Mutational analysis of a minibinder against an ACT domain-containing protein

A tryptophan on a β-strand was the most distinctive residue of the binding site on the target, an ACT domain-containing protein from a Phycisphaerae bacterium. The binder was a 63-residue miniprotein with two strands and two helices.

Target sequence: MAEIRQHIVAEVHDEAGKLSELTDRIKFAGVNIQAMCGWSEKGRGHVMFLTDDNDKAVEAIGPVVDNVRTEEVVCVMVPNRPGALSEVAHKVGDIGIFIKAIYAGPDDETEAMIILSTDNNARAVAEIA

Starting binder sequence: MSEHWVAEADPNLSPEEIAELLEKARRKLRKRGKPNASVLVSNEIPVSEEERERFEKLLKEDD

Modelled complex:
């Protein structure tokens, strides 16, 4: 199962408690966070969120971030077993698609949600399906 | 909130190699009792030296 979705990309000052503040605001708005990841760069924090209502999430965190936008991504549900993700990567590699970034959020032992940013998300989804 | 792990991948890595880095990190984190930790691998983001070293240490563990 693969589909095109949007995820949220935000930039913040890298300070203690900021990530918790962002997630608290999203959850208080009634929005479910389906996956997330973050990193730090020279005092800047970067966070990516996959949510079930990006408009509400962006509205909730906008006052406390330096920058926020949405970006197109591919979401893939893969079995949580050896080789499952490699099969997906092989399919996109065979048609010359480039993976720019890949992340995973929490999984439940049977399946994982994998998020891909590629140079041609529409073709990637068509090939994985 | 969950821990986050990030790696800057060599831009020349194949999709399969990028996916394998993610899978290796996820397997090691699960063995550490951290199945909900997030892992990111990207060839387009700069990663701090501290974060790079953390990721490399994770991959080198004997478990």
């Amino acid at each position: 199962m693969a589909e095109i979705r949007q995820h949220i990309v935000a930039e913040v000052h890298d300070e203690a408690g900021k990530l918790s503040e962002l997630t608290d605001r999203i959850k208080f708005a009634g929005v479910n966070i389906q996956a997330m990841c973050g990193w730090s760069e020279k005092g800047r924090g970067h966070v990516m969120f996959l949510t079930d209502d990006n408009d509400k999430a962006v509205e909730a965190i906008g006052p406390v971030v330096d920058n926020v936008r949405t970006e197109e991504v591919v979401c893939v549900m893969v079995p949580n077993r050896p080789g499952a993700l490699s099969e997906v990567a092989h399919k996109v590699g065979d048609i010359g698609i480039f993976i720019k970034a890949i992340y995973a959020g929490p999984d439940d032992e049977t399946e994982a949600m994998i998020i891909l940013s590629t140079d041609n998300n529409a073709r990637a989804v068509a090939e994985i399906a | 909130m969950s821990e986050h792990w990030v790696a800057e991948a060599d831009p020349n890595l194949s999709p399969e190699e990028i996916a394998e880095l993610l899978e290796k990190a996820r397997r090691k984190l699960r063995k550490r009792g951290k199945p909900n930790a997030s892992v990111l691998v990207s060839n387009e983001i700069p990663v701090s030296e501290e974060e790079r070293e953390r990721f490399e240490k994770l991959l080198k563990e004997d478990d």

In the starting model, the binder's second strand paired with the target backbone at Ile102 and Ala104, its first helix lay against target Leu85 and Ala89, and several of its side chains gathered around target Trp39. All structures and binding effects described here, however plausible, were computed and not measured. Each variant was made from, and compared with, the best design up to that point, called the working design.

1. The Glu44Met variant was predicted to bind about as well as the starting design. Both side chains rested against target Lys100 from a binder loop, which suggested that a negative charge was not essential beside this lysine. The mutation was not kept.

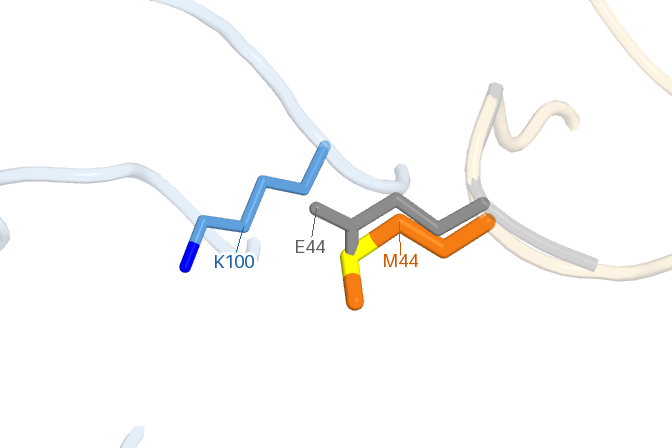
Glu44Met beside target Lys100, with the old side chain in gray, the new one in orange and the target in blue. Here and below, any dashes link polar atoms that lie close in one sampled model; only those that persist from model to model count as bonds in the text.

2. Introduced into the working design, Met1Leu produced no net change in predicted binding. The binder's terminal methionine had touched target Leu19, Thr23 and Met36, whereas leucine only grazed target Ser20. Those contacts apparently contributed little in this setting, and Met1 stayed.

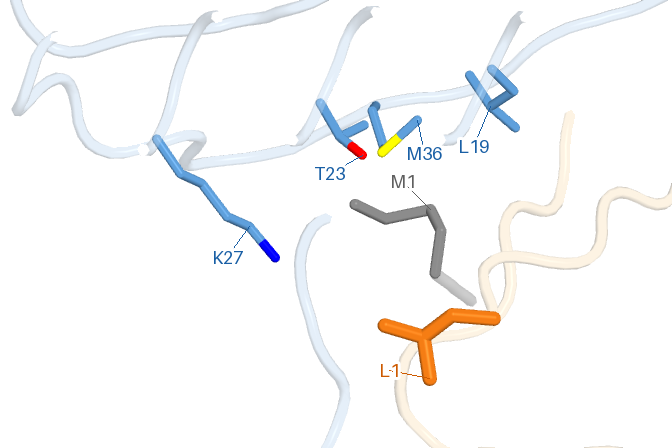
Met1Leu with target Leu19, Thr23, Lys27 and Met36.

3. In the calculations, Arg27Lys appeared to be neutral. Neither residue made lasting contact with the target from this position in the first helix, and the exchange preserved the positive charge. The working design was unchanged.

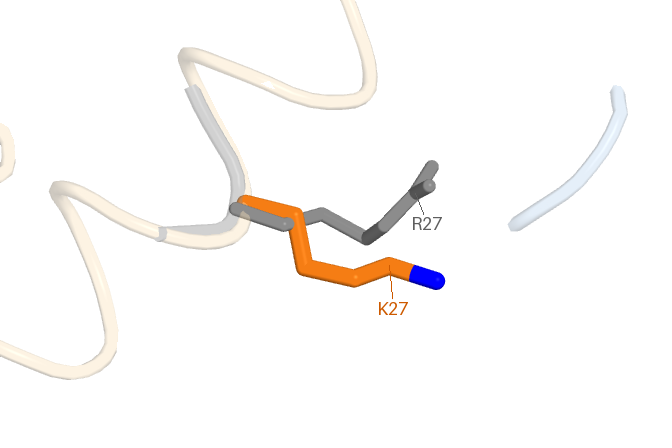
Arg27Lys, with no target residue near enough to be drawn.

4. When His4Asp, Val6Leu, Ile18Ala and Lys34Leu were made together, predicted affinity fell sharply. On the binder's first strand, His4 had lain against target Leu19, Met36 and Cys37, and Val6 against target Trp39. Binder Ile18, in the first helix, had met target Ile99, while the loop residue Lys34 had no steady partner. The variant could not be placed reliably on the target and was discarded. A carboxylate in a nonpolar patch, crowding at the tryptophan and lost helix packing were all possible causes.

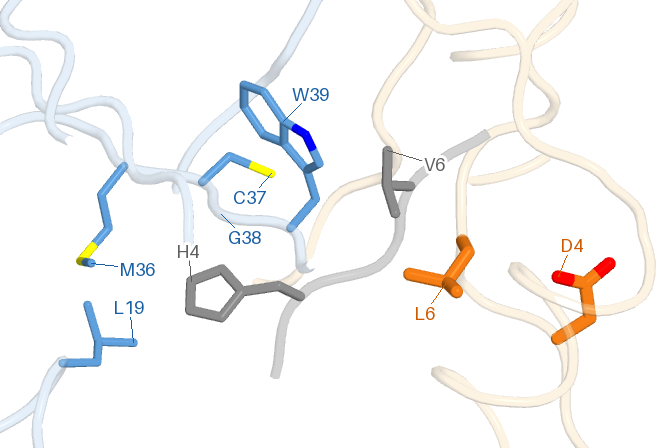
His4Asp and Val6Leu, superimposed on the earlier design's pose, with target Leu19, Met36, Cys37, Gly38 and Trp39.

5. With Val41Met, computed binding came out stronger than for the working design. This second-strand position kept its backbone hydrogen bond to target Ile102, and the longer, flexible side chain now also packed against that isoleucine. The first helix adjusted as well: binder Glu23 and Arg26 gained hydrogen bonds to the target backbone at Leu85 and Gly105, while binder Ile18 left target Ile99. The added packing and bonds may have outweighed the losses. Met41 entered the working design.

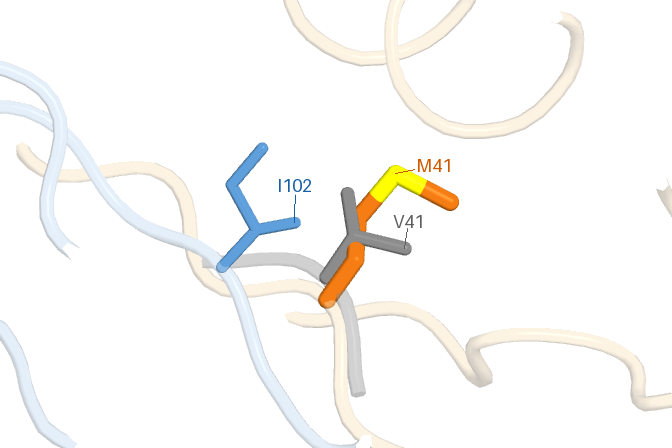
Val41Met beside target Ile102.

6. Ser48Asp was tried next, and modelled binding dropped. Neither residue held a contact with the target from this binder loop, and elsewhere binder Leu22 and Arg30 actually gained packing against target Leu85 and Asp107. The contacts did not explain the loss, and Ser48 was retained.

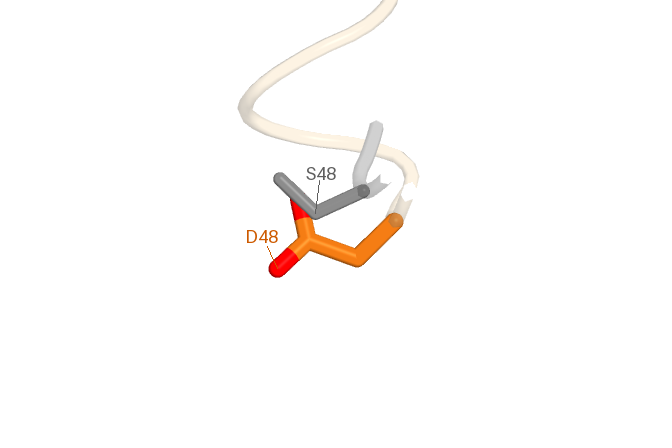
Ser48Asp, with no target residue close enough to show.

7. The variant combining Arg30Leu, Val39Ala, Leu40Phe and Glu51Lys was predicted to bind far worse. Binder Arg30, in the first helix, had formed a salt bridge with target Asp107, and binder Leu40, in the second strand, had nestled among target Cys37, Trp39, Met48 and Tyr103. Binder Val39 and Glu51 had made only glancing contacts. No dependable model of the new complex emerged. Leucine could not supply the salt bridge, and phenylalanine may have been too bulky, but the effects could not be separated. None of the mutations was kept.

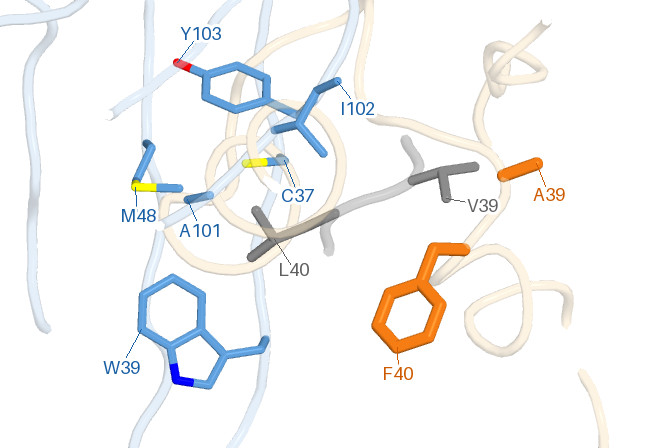
Leu40Phe and Val39Ala, overlaid on the earlier design's pose, with target Cys37, Trp39, Met48, Ala101, Ile102 and Tyr103.

8. Introduced together into the first helix, Ala19Gln, Glu20Arg, Leu22Ala and Arg27Lys produced a large loss in predicted binding. Binder Ala19 had sat against target Leu85 and binder Leu22 against target Ile102, while binder Glu20 had merely brushed target Ser86. The variant's position on the target was uncertain. Since Arg27Lys had earlier been neutral alone, a likelier cause was disruption of the nonpolar helix face, where a small residue became large and polar and a large one was cut short. The variant was rejected.

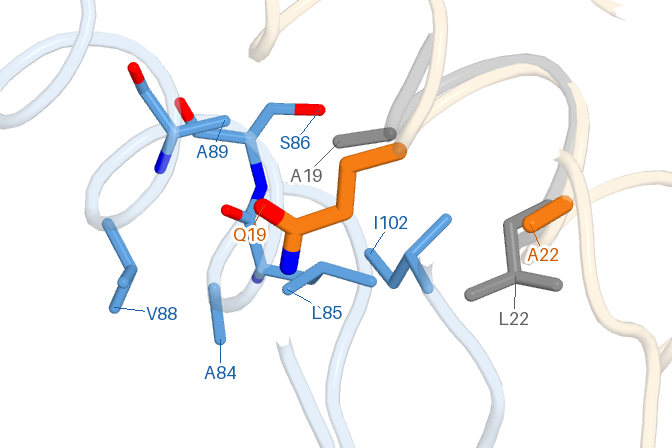
Ala19Gln and Leu22Ala, placed on the earlier design's pose, with target Ala84, Leu85, Ser86, Val88, Ala89 and Ile102.

9. According to the prediction, Pro46Arg appeared to be neutral. Like proline, arginine lay against target Glu41, and this loop position gained a hydrogen bond from its backbone to target Trp39. However, binder Glu23 and Arg26 lost their hydrogen bonds to the target backbone, so gains and losses may have cancelled. Pro46 remained.

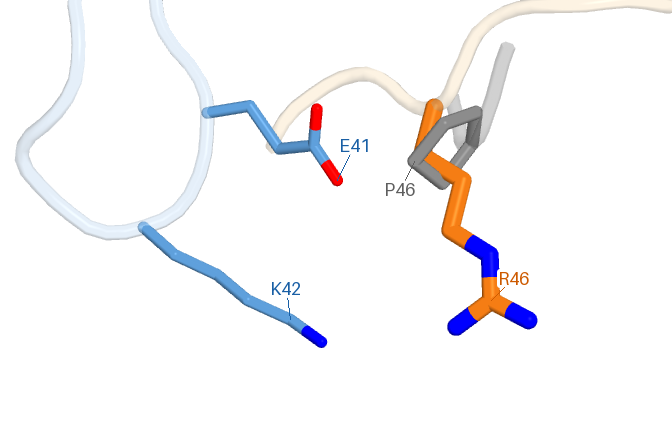
Pro46Arg with target Glu41 and Lys42.

10. When Glu51His was made, the binder's predicted affinity climbed. From the second helix, glutamate had only skimmed target Trp39 and Ser40. Histidine formed hydrogen bonds to the backbone of target Ser40 and to target Glu41, and a hydrogen-bond donor probably suited that acidic neighbour better than another carboxylate did. Binder Met1 also found new partners in target Asp14, Trp39 and Ser40. His51 joined Met41 in the working design.

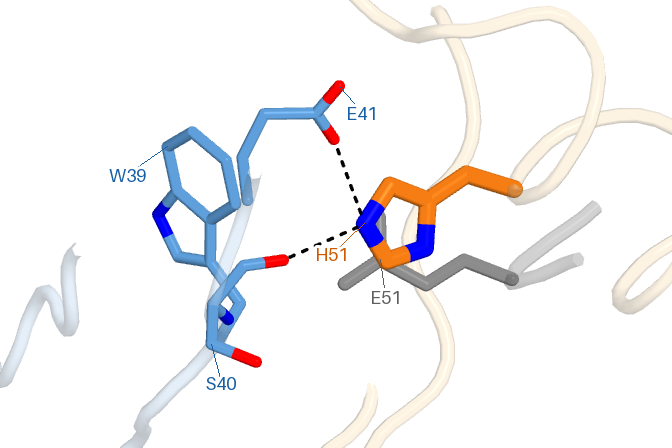
Glu51His with target Trp39, Ser40 and Glu41.

11. With the reversion Met41Val, computed binding came out far weaker than for the working design. Valine kept both the backbone pairing and the packing with target Ile102, so local contacts did not account for the loss. Farther away, binder Met1 lost its hold on target Asp14, Trp39 and Ser40, hinting that position 41 influenced how this particular design sat on the target. The reversion was not adopted.

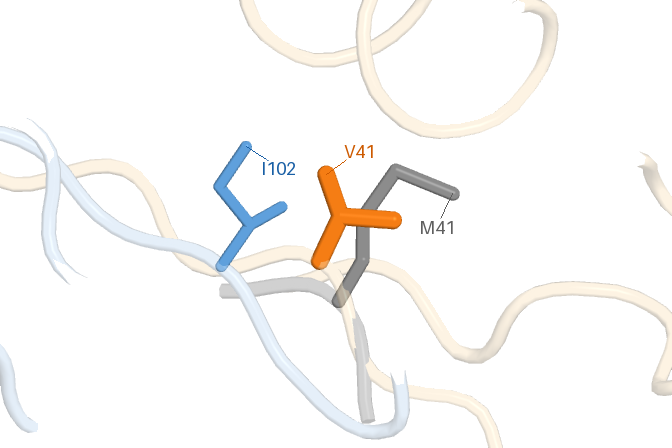
Met41Val beside target Ile102.

12. Ser48Asp was tried again, now alongside His51, and modelled binding dropped. Serine and aspartate each made only slight contact with target Glu41. Elsewhere, binder Met1 parted from target Asp14 and Ser40, and binder Leu22 from target Tyr103. An acid near a glutamate, without compensating hydrogen bonds, may have been unfavorable, although that would not readily explain variant 6. The working design stood.

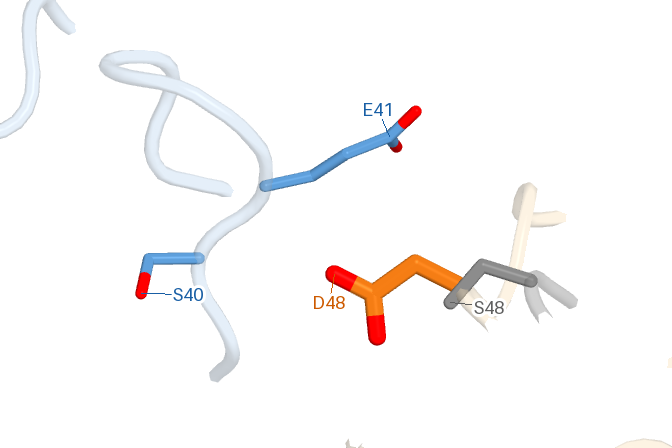
Ser48Asp with target Ser40 and Glu41.

13. The Met1Arg variant was predicted to bind worse. In the working design, binder Met1 lay against target Trp39, Ser40, Gly45 and Val47, with its backbone hydrogen-bonded to target Asp14. Arginine made no lasting contact, and binder His4 also lost touch with target Ser40. A charged side chain presumably fitted this partly nonpolar patch poorly; the neutral Met1Leu result had come when the terminus lay elsewhere. Methionine was kept.

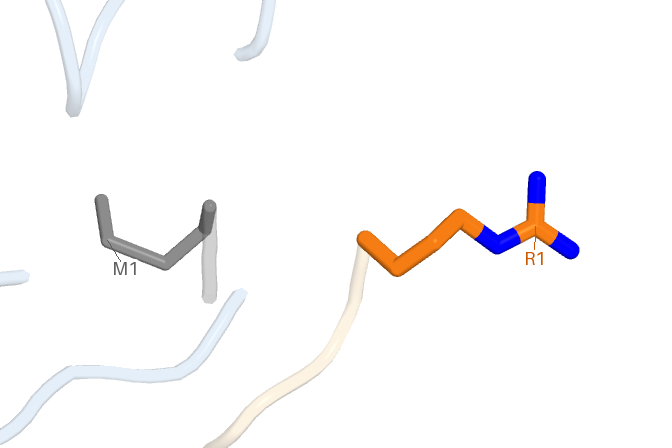
Met1Arg, with the old binder superimposed on the new pose and no target residue near enough to be drawn.

14. Introduced together, Leu13Ala, Met41Val, Pro46Arg and Ser48Asp produced a gain in predicted binding. The binder loop before the second helix, where Pro46 and Ser48 had scarcely engaged the target, now ran closely along it. Binder Arg46 hydrogen-bonded through its backbone to target Trp39 and lay against target Glu41. Binder Asp48 paired backbone to backbone with target Ser40 and made further hydrogen bonds to that serine and to the backbone of target Lys42. In another binder loop, Ala13 grazed target Phe98, where leucine had made no steady contact. Binder Val41 kept only the backbone bond to target Ile102. Binder Met1 left target Trp39 and Ser40, while binder His4 settled against target Met36, Cys37 and Gly38. Singly, Met41Val and Ser48Asp had been harmful and Pro46Arg neutral, and Leu13Ala was never tested alone. The gain therefore belonged to the combination, perhaps because the loop took over the surface that Met1 had occupied. All four mutations were carried forward.

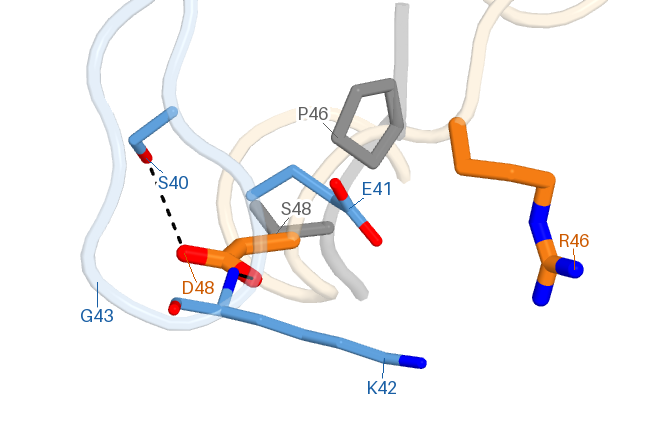
Ser48Asp and Pro46Arg, with the old binder overlaid on the new pose, beside target Ser40, Glu41, Lys42 and Gly43.

15. In the calculations, Asn43Phe appeared to compromise binding severely. Binder Asn43, just beyond the second strand, had lain against target Lys100 and shared a backbone hydrogen bond with it. The variant gave no trustworthy bound structure. Asparagine readily adopts turn conformations that are less favorable for phenylalanine, so the mutation may have distorted the end of the strand pairing, or the ring may not have fitted. Asn43 was retained.

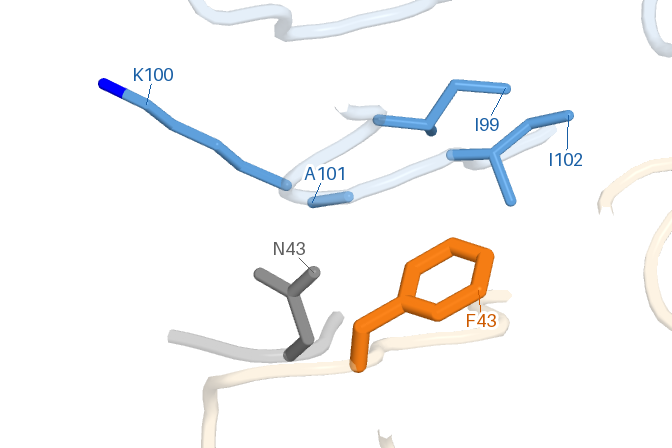
Asn43Phe with target Ile99, Lys100, Ala101 and Ile102.

16. When Pro15Ala was made, predicted affinity was preserved. At the start of the first helix, proline had touched target Ala89, Val92, Gly93 and Ile99, of which alanine reached only Ile99. The broader contact was apparently dispensable, but alanine offered no advantage and was not kept.

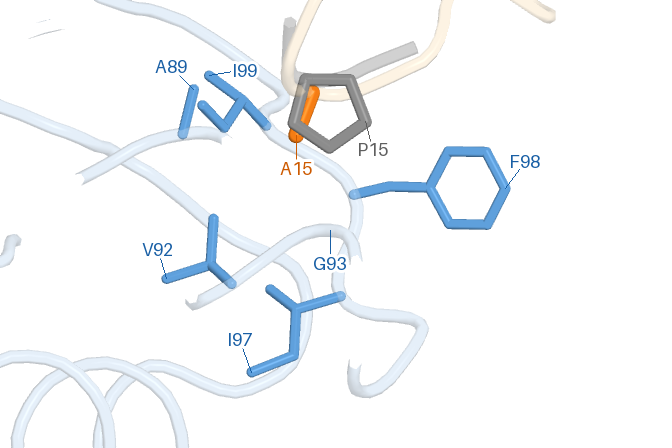
Pro15Ala with target Ala89, Val92, Gly93, Ile97, Phe98 and Ile99.

17. With Glu16Lys, Arg27Ala, Val39Ser and Leu40Ile, computed binding came out far weaker than for the working design. In the first helix, Glu16 had hydrogen-bonded to target His90, whereas lysine only brushed target Ala89; position 27 remained out of contact. In the second strand, Ser39 lacked valine's backbone bond to target Ala104, and Ile40 still met target Cys37 and Tyr103 but no longer Trp39. Charge reversal, serine's weaker preference for strands and isoleucine's different branching could each have contributed. The variant was discarded.

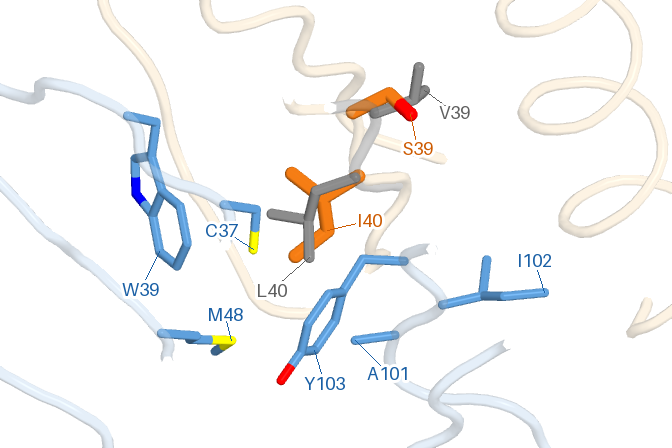
Leu40Ile and Val39Ser with target Cys37, Trp39, Met48, Ala101, Ile102 and Tyr103.

The best design overall was variant 14, which was predicted to bind far better than the starting design and had a confidently modelled interface. It carried Leu13Ala, Pro46Arg, Ser48Asp and Glu51His, with position 41 back at valine.

Final binder sequence: MSEHWVAEADPNASPEEIAELLEKARRKLRKRGKPNASVLVSNEIRVDEEHRERFEKLLKEDD

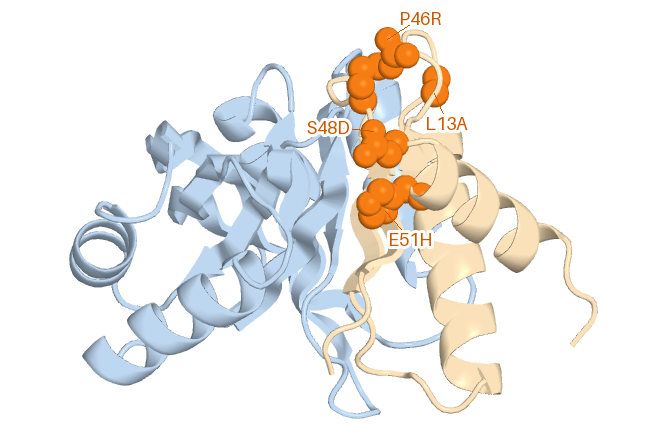
The final complex, with the target in pale blue, the binder in pale orange and the side chains that differ from the start as orange spheres.

Against this target, the predictions favored a binder strand that paired through positions 39, 41 and 43 with target Ala104, Ile102 and Lys100. The preferred binder residues were a strand-forming valine at 39, leucine at 40 among target Cys37, Trp39 and Tyr103, and asparagine at 43. Valine or methionine suited position 41, depending on the rest of the design. Alongside, the favored helix presented nonpolar Ile18, Ala19 and Leu22 to target Leu85, Ile99 and Ile102. It also offered Glu16 to target His90, and Arg26 and Arg30 to target Asp107. Much of this support came from contacts and grouped mutations, so individual contributions remained uncertain.

Around target Trp39, the predictions favored nonpolar cover from binder Val6, Ile45 and Val47, with binder His4 against target Met36 and Cys37. The adjoining target Ser40 and Glu41 were best met by hydrogen-bonding partners: histidine at binder position 51, and aspartate at 48 only with its companion mutations. Binder positions 15, 27 and 44 tolerated the single substitutions tried. The predictions disfavored phenylalanine at 43, arginine in place of a packed Met1, and sets of mutations that altered size or polarity along the contact faces of the binder's strands and first helix.